# A nanobody against a putative alphaproteobacterial transcriptional regulator

The surface this nanobody covers is a patch of helices and connecting loops on a putative transcriptional regulator from Alphaproteobacteria. All structures and binding outcomes here come from computation, and none from laboratory measurement.

Target sequence: MSGMPLIAGCLIGGICGLRSSMGDIQNRLGRNVARLRKAAGMSQETFADHVPIARSYISDIERGARNPTIEVVERLAKALGVNAGTLLD

Starting nanobody: QVQLQESGGGLVQAGGSLRLSCAASGSDYKFIRMGWYRQAPGKQRELVAHSLFSGGTNYADSVKGRFTISRDNAKNTVYLQMNSLKPEDTAVYYCNAIAVGGGLRIYDYWGQGTQVTVSS

Computed backbone of the complex, before any changes:
Amino acid sequence: MSGMPLIAGCLIGGICGLRSSMGDIQNRLGRNVARLRKAAGMSQETFADHVPIARSYISDIERGARNPTIEVVERLAKALGVNAGTLLD
Amino acid sequence: QVQLQESGGGLVQAGGSLRLSCAASGSDYKFIRMGWYRQAPGKQRELVAHSLFSGGTNYADSVKGRFTISRDNAKNTVYLQMNSLKPEDTAVYYCNAIAVGGGLRIYDYWGQGTQVTVSS
Repeated sequence: MSGMPLIAGCLIGGICGLRSSMGDIQNRLGRNVARLRKAAGMSQETFADHVPIARSYISDIERGARNPTIEVVERLAKALGVNAGTLLD
Repeated sequence: QVQLQESGGGLVQAGGSLRLSCAASGSDYKFIRMGWYRQAPGKQRELVAHSLFSGGTNYADSVKGRFTISRDNAKNTVYLQMNSLKPEDTAVYYCNAIAVGGGLRIYDYWGQGTQVTVSS
């Protein structure tokens, strides 16, 4: 028999809230950054130049693969013309 | 709610200049982008230029070096300085503004347009 996860969305060990919150916030940041960048009509390359930051770092953030510092989130927000909290909503 | 009012269009001789203005009213939101599009008869509407709240600008290749976009964020107003005008610049010019509201809703606002006619 195997270590099947418990039902009801709880990851093994009952740390569901913490795990979900961490993964969810990185994905939410990525979707919000991509959504606003596209709404402003910018490619990833153009946006990276405006932040400024490496294009590969933007790509990683948008796909939820990076946990950027609060400072980086603030720089992204300024480049997009929104508050940093808006990016984490 | 938000209304965009264009001004400054008209008839001008080739080689001349015009300055378009577009003021946004009815909101105190920051507009993450303001810009200009144009549509000539029988053609699709095309980008002319945008200006980002953060200061970045982008231009269509056909207008680079001749047109300059600027904005006054305190007045929620965007300007398009059009120099060295050519007959092919003849079109209706539309102001566009993008705002972000609560819940990251994207609001895309358009003006009614102002006619620019360049005679040879």

Numbering runs sequentially along each chain and follows no antibody scheme. The target's helices contribute N32, R35, L36, A39, A40, T46, H50, K78, A79, L80 and T86, and its loops add G41, M42, G81, V82, N83 and D89. Every change is made in the binder, and each variant is compared with the reference, the best design so far.

## The target's helical face

I32L+S54A: keep or toss, binding-wise?

Prediction: Keep; binding improves. The starting nanobody has no reliable placement, but this variant settles onto the target. In CDR1, L32 lies against target L36, A39, A40 and L80, while A54 in CDR2 meets target H50 and A79. Nonpolar side chains plausibly suit this largely nonpolar surface, though neither change is tested alone. The variant becomes the reference.

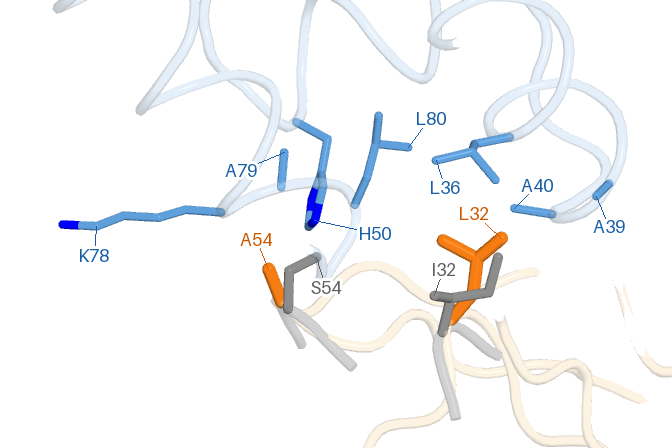
I32L+S54A, with old side chains gray, new ones orange, and target residues, including L36, A39, A40 and H50, blue. These views use one predicted model apiece and draw its polar contacts as dashes; the text counts only contacts that most of the models share.

Is A54Y+L104Y a stronger binder, a weaker binder, or no different?

Prediction: A much weaker binder, with no dependable placement. In the reference, A54 touches target H50 and A79, and L104 in CDR3 rests on target N32 and T86 while its backbone hydrogen-bonds to target R35. Either tyrosine may be too bulky for its site. The reference stands.

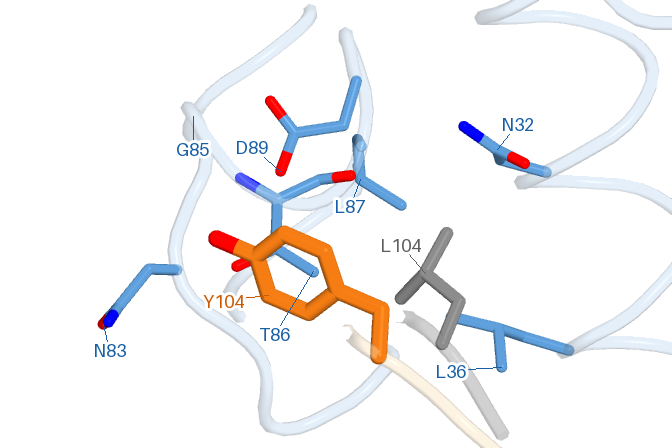
L104Y laid onto the earlier design's pose, near target N32, L36, T86 and D89.

What does L32F+F53G+G56L do to the interaction with the target?

Prediction: It tightens the interaction. F32 still covers target L36, A39 and A40, and trades L80 for V82. Position 53 gives up its contact with target G81, while L56 meets target M42 and H50, where glycine only grazed H50. Binder L52 loses target M42, and binder A54 loses target H50 and A79. CDR2 seems to reseat itself, but the credit cannot be divided. All three changes carry forward.

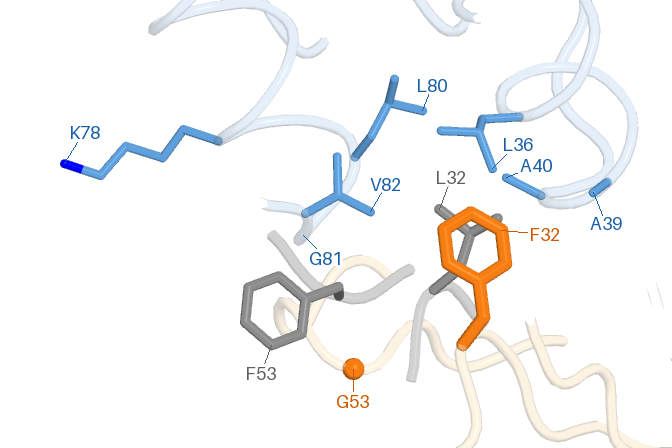
L32F+F53G beside target L36, A39, A40, G81 and V82.

Would you expect G103S to help this binder engage the target?

Prediction: No, engagement seems unaffected. Glycine and serine alike only brush target R35, so the added hydroxyl apparently finds nothing useful to do. The reference keeps glycine.

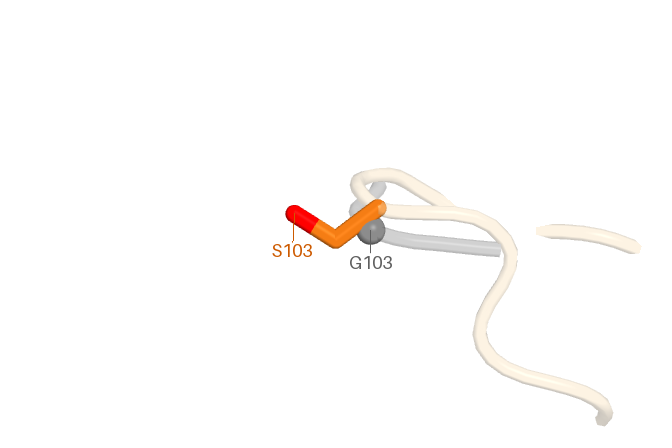
G103S, with no target residue near enough to draw.

Is F32I likely to be harmful to binding?

Prediction: No, likely beneficial. Isoleucine holds target A39 and A40 but lets go of L36 and V82. Binder R33 loses its hydrogen bond to the backbone of target A39, and binder L56 leaves target M42, while the backbone of binder G53 gains a hydrogen bond to target H50. The smaller side chain may let CDR2 seat better. This single change restores the starting residue and enters the reference.

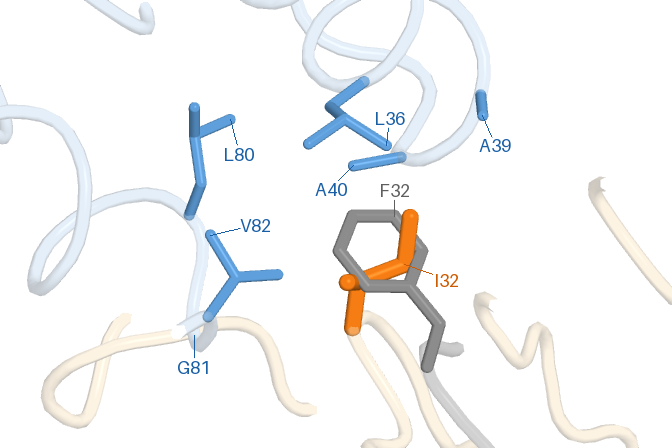
F32I among target L36, A39, A40 and V82.

## CDR1 and CDR3 along the helix

Judged on binding, is I32R+I106L one to keep or toss?

Prediction: Toss; binding worsens sharply, and the binder can no longer be placed with confidence. In the reference, I32 touches target A39 and A40, and binder I106 also touches A39. Putting a charge against these methyl groups is probably costly, although the reshaped side chain at 106 may contribute.

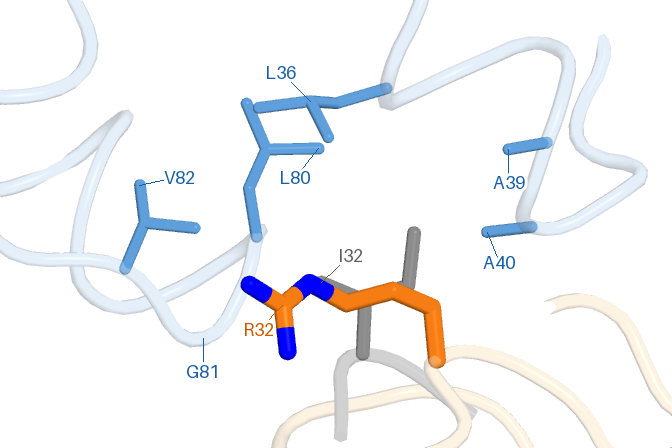
I32R facing target L36, A39, A40 and L80.

Which bin takes R33K+L104G: stronger binder, weaker binder, or no change?

Prediction: Weaker binder, by a large margin. R33 lies against target A40 and hydrogen-bonds to its backbone, whereas the shorter lysine hardly reaches it. G104 retains the backbone bond to target R35 but has no side chain to cover target N32, L36 and T86. Binder I106 picks up target R35 and L36, apparently too little compensation. Either loss could matter, and both changes are dropped.

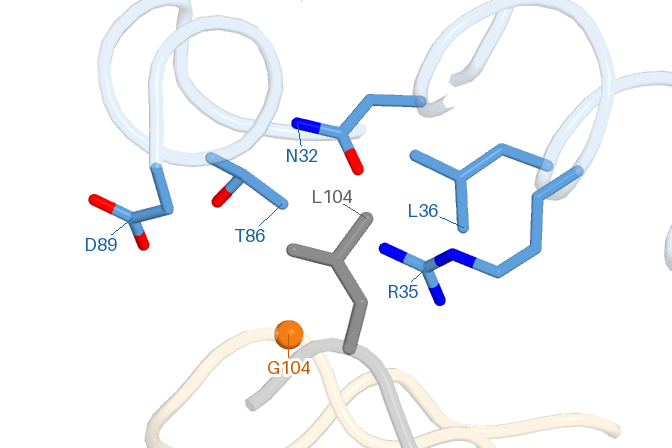
L104G beside target N32, R35, L36 and T86.

## The target's G81 to N83 loop and its surroundings

How does K30N+G53Y+L56A affect the interaction?

Prediction: It loosens the interaction greatly. N30 hydrogen-bonds to the backbone of target G81, where lysine only skimmed G81 and N83, and A56 still touches target H50. Binder A54 and V100 gain target A79 and V82, respectively. However, Y53 leans on target G81, and the backbone bond from position 53 to target H50 disappears. That loss is a plausible cause, though not an isolated one. The reference is unchanged.

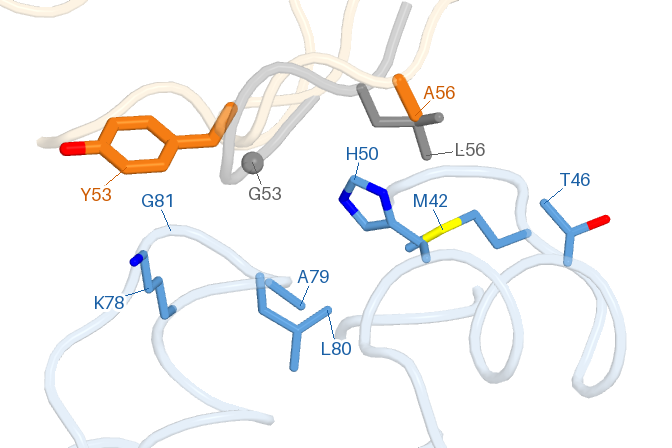
G53Y+L56A near target M42, H50, A79 and G81.

Should D28G+K30N help the binder engage the target?

Prediction: Yes, it should help. N30 now sits against target V82, replacing lysine's glancing contacts, and binder I106 gains target L36. Position 28 makes no lasting contact before or after, so any effect there is presumably indirect, perhaps through loop flexibility or charge. Both changes join the reference.

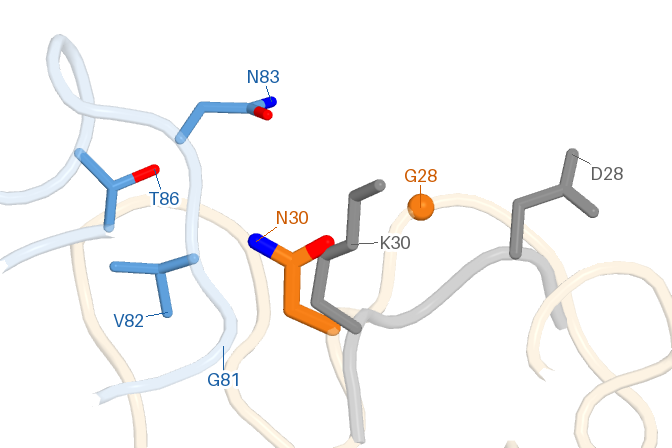
D28G+K30N beside target G81, V82 and N83.

Is N30Q+L56Y+L104M likely to hurt binding?

Prediction: No, it is likely beneficial. Q30 keeps target V82 and adds hydrogen bonds to the backbone of target N83 and to the N83 and T86 side chains. Glutamine's extra methylene seems to bring its amide within reach. M104 preserves leucine's contacts and also lies along target R35, Y56 stays on target H50, and binder I32 gains target L80. The three changes carry forward together.

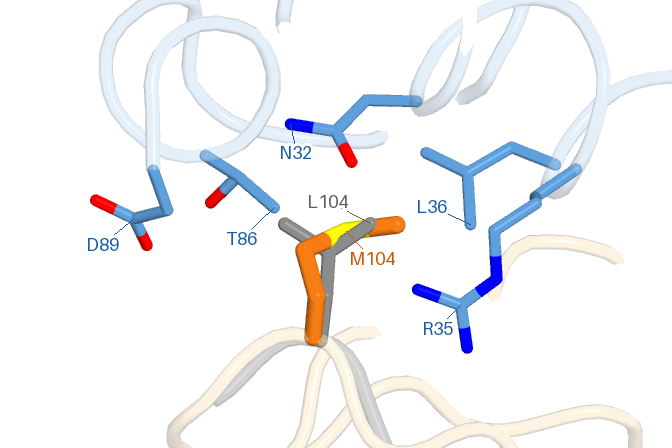
L104M among target N32, R35, L36 and T86.

Y29F+Q30N+R33K: for binding, keep or toss?

Prediction: Toss; binding is far worse. N30 still touches target V82 but loses the hydrogen bonds to target N83 and T86. K33 touches target A40 without bonding to its backbone. Binder I32 also loses target A40, and binder I98 loses target A39. Position 29 has no persistent contact either way, so these conservative-looking changes probably cost most through the missing hydrogen bonds.

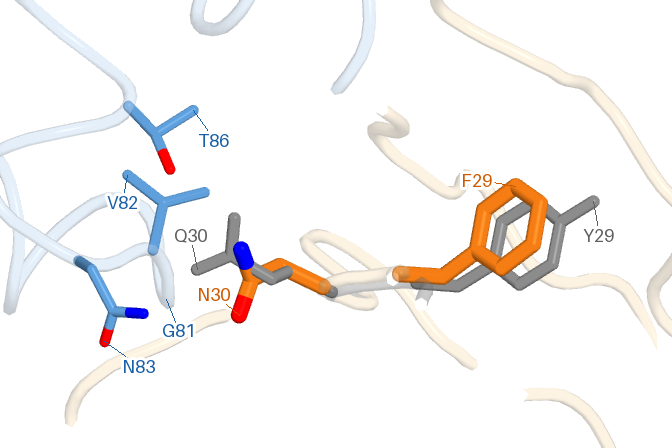
Y29F+Q30N near target V82, N83 and T86.

On the present reference, does G103S give a stronger binder, a weaker binder, or no change?

Prediction: No change. Neither residue stays in touch with the target, which suggests that this part of CDR3 lies outside the working interface. Glycine remains.

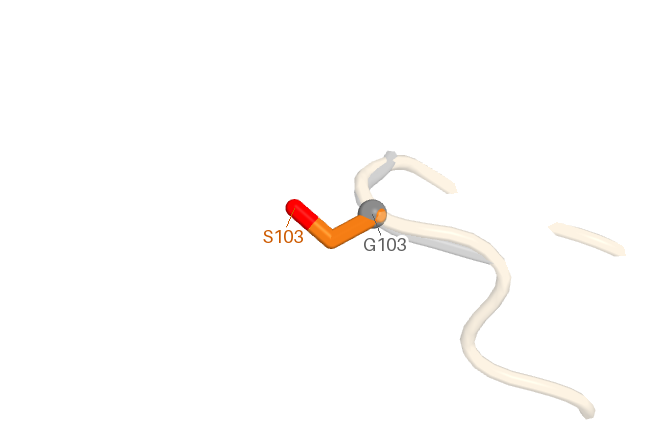
G103S on the updated reference, with no target residue in drawing range.

What happens to the interaction with Q30N+G53Y+G101T?

Prediction: It loosens. N30 forfeits the bonds to target N83 and T86, and Y53 exchanges the bond to target H50 for contact with target G81. Binder I32 comes away from target L36, A39 and A40. Position 101 has no regular partner before or after. Binder V100 gains target V82, and the backbone of binder G103 bonds to target D89, but these gains apparently fall short. The reference stays.

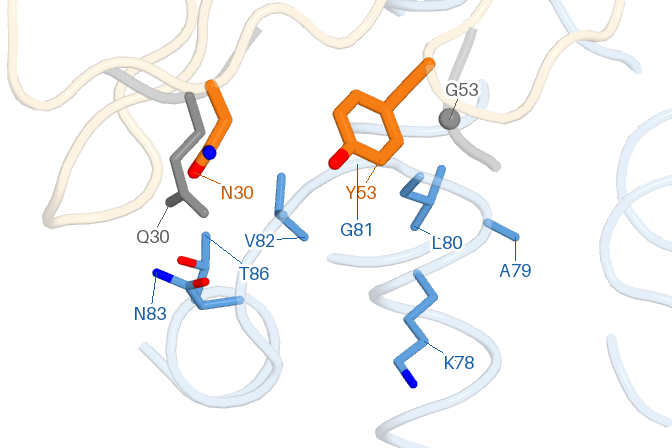
Q30N+G53Y beside target G81, V82, N83 and T86.

## CDR2 and the target's H50

Would you expect Y56A to improve engagement?

Prediction: No, engagement seems about the same. Alanine touches target H50 as tyrosine does, although binder I32 loses target L80. The ring therefore looks dispensable, suggesting that the earlier gain from N30Q+L56Y+L104M owes more to the other two changes. The reference retains tyrosine.

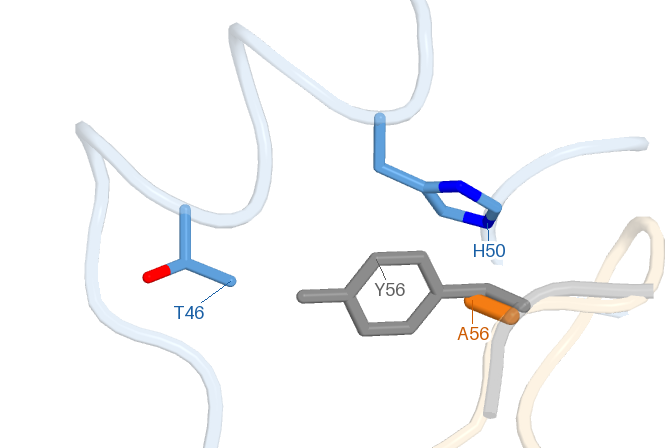
Y56A next to target T46 and H50.

Is Q30R+I32F+Y56W likely to harm binding?

Prediction: Yes, likely harmful. F32 adds target V82, and W56 adds target M42 and T46, but R30 holds none of glutamine's contacts. Binder R33 moves its hydrogen bond from the backbone of target A40 to that of A39. Binder L52 loses target M42, and binder G53 loses its bond to target H50. The broader aromatic contact seems not to repay the lost polar bonds, and the variant is set aside.

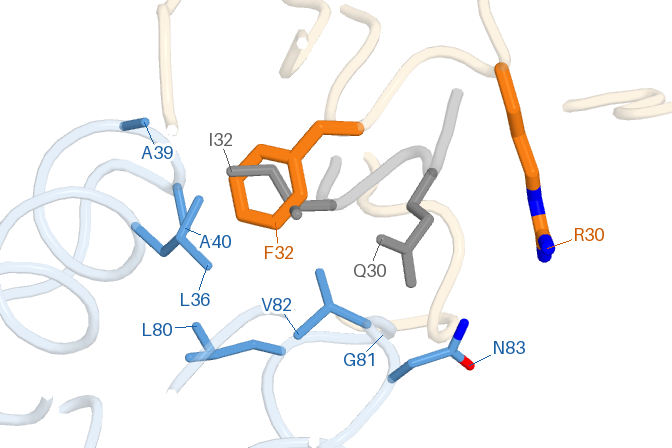
Q30R+I32F near target L36, A39, A40, V82 and N83.

G53Y+I98V: keep or toss, as far as binding goes?

Prediction: Toss; binding worsens. V98 touches target A39 just as isoleucine does. Y53 again meets target G81 at the expense of the bond to target H50, and binder R33 loses its bond to the backbone of target A40. Tyrosine is the likelier cause, since every variant carrying it at 53 is predicted to bind worse, though it is never tried alone.

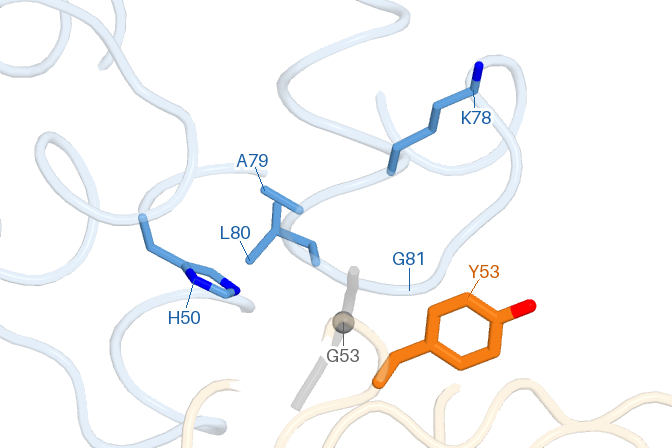
G53Y between target H50 and G81.

## The whole interface

The best design overall is the reference that N30Q+L56Y+L104M produces. It differs from the start by D28G+K30Q+F53G+S54A+G56Y+L104M, has a confidently modelled interface, and is predicted to bind far better.

Final nanobody: QVQLQESGGGLVQAGGSLRLSCAASGSGYQFIRMGWYRQAPGKQRELVAHSLGAGYTNYADSVKGRFTISRDNAKNTVYLQMNSLKPEDTAVYYCNAIAVGGGMRIYDYWGQGTQVTVSS

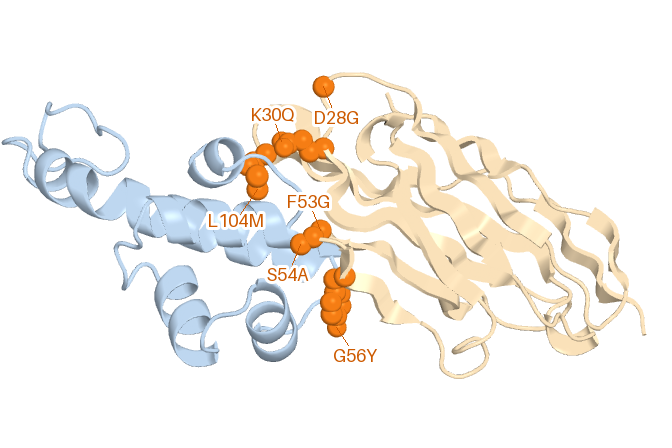
The final complex, with the target pale blue, the binder pale orange, and side chains that differ from the start as orange spheres.

The predictions favor a nonpolar cover over target L36, A39, A40 and L80, supplied by binder I32 with help from I98, V100 and I106. At 32, isoleucine does better than phenylalanine. Binder 104 suits methionine or leucine, lying across target N32, L36 and T86 with a backbone bond to target R35.

Around that core, they favor hydrogen bonds of the right reach: glutamine at binder 30 for target N83 and T86, and arginine at binder 33 for the backbone of target A40. In CDR2, they favor glycine at 53, whose backbone bonds to target H50, and alanine at 54, which meets target K78 and bonds to it backbone to backbone. Binder L52 covers target A40 and M42. Position 56 accepts tyrosine or alanine, and 103 accepts glycine or serine.

The changes to avoid, each seen only in combination, are arginine at 32, lysine at 33, tyrosine at 53 or 54, glycine or tyrosine at 104, and replacing Q30 with asparagine or arginine.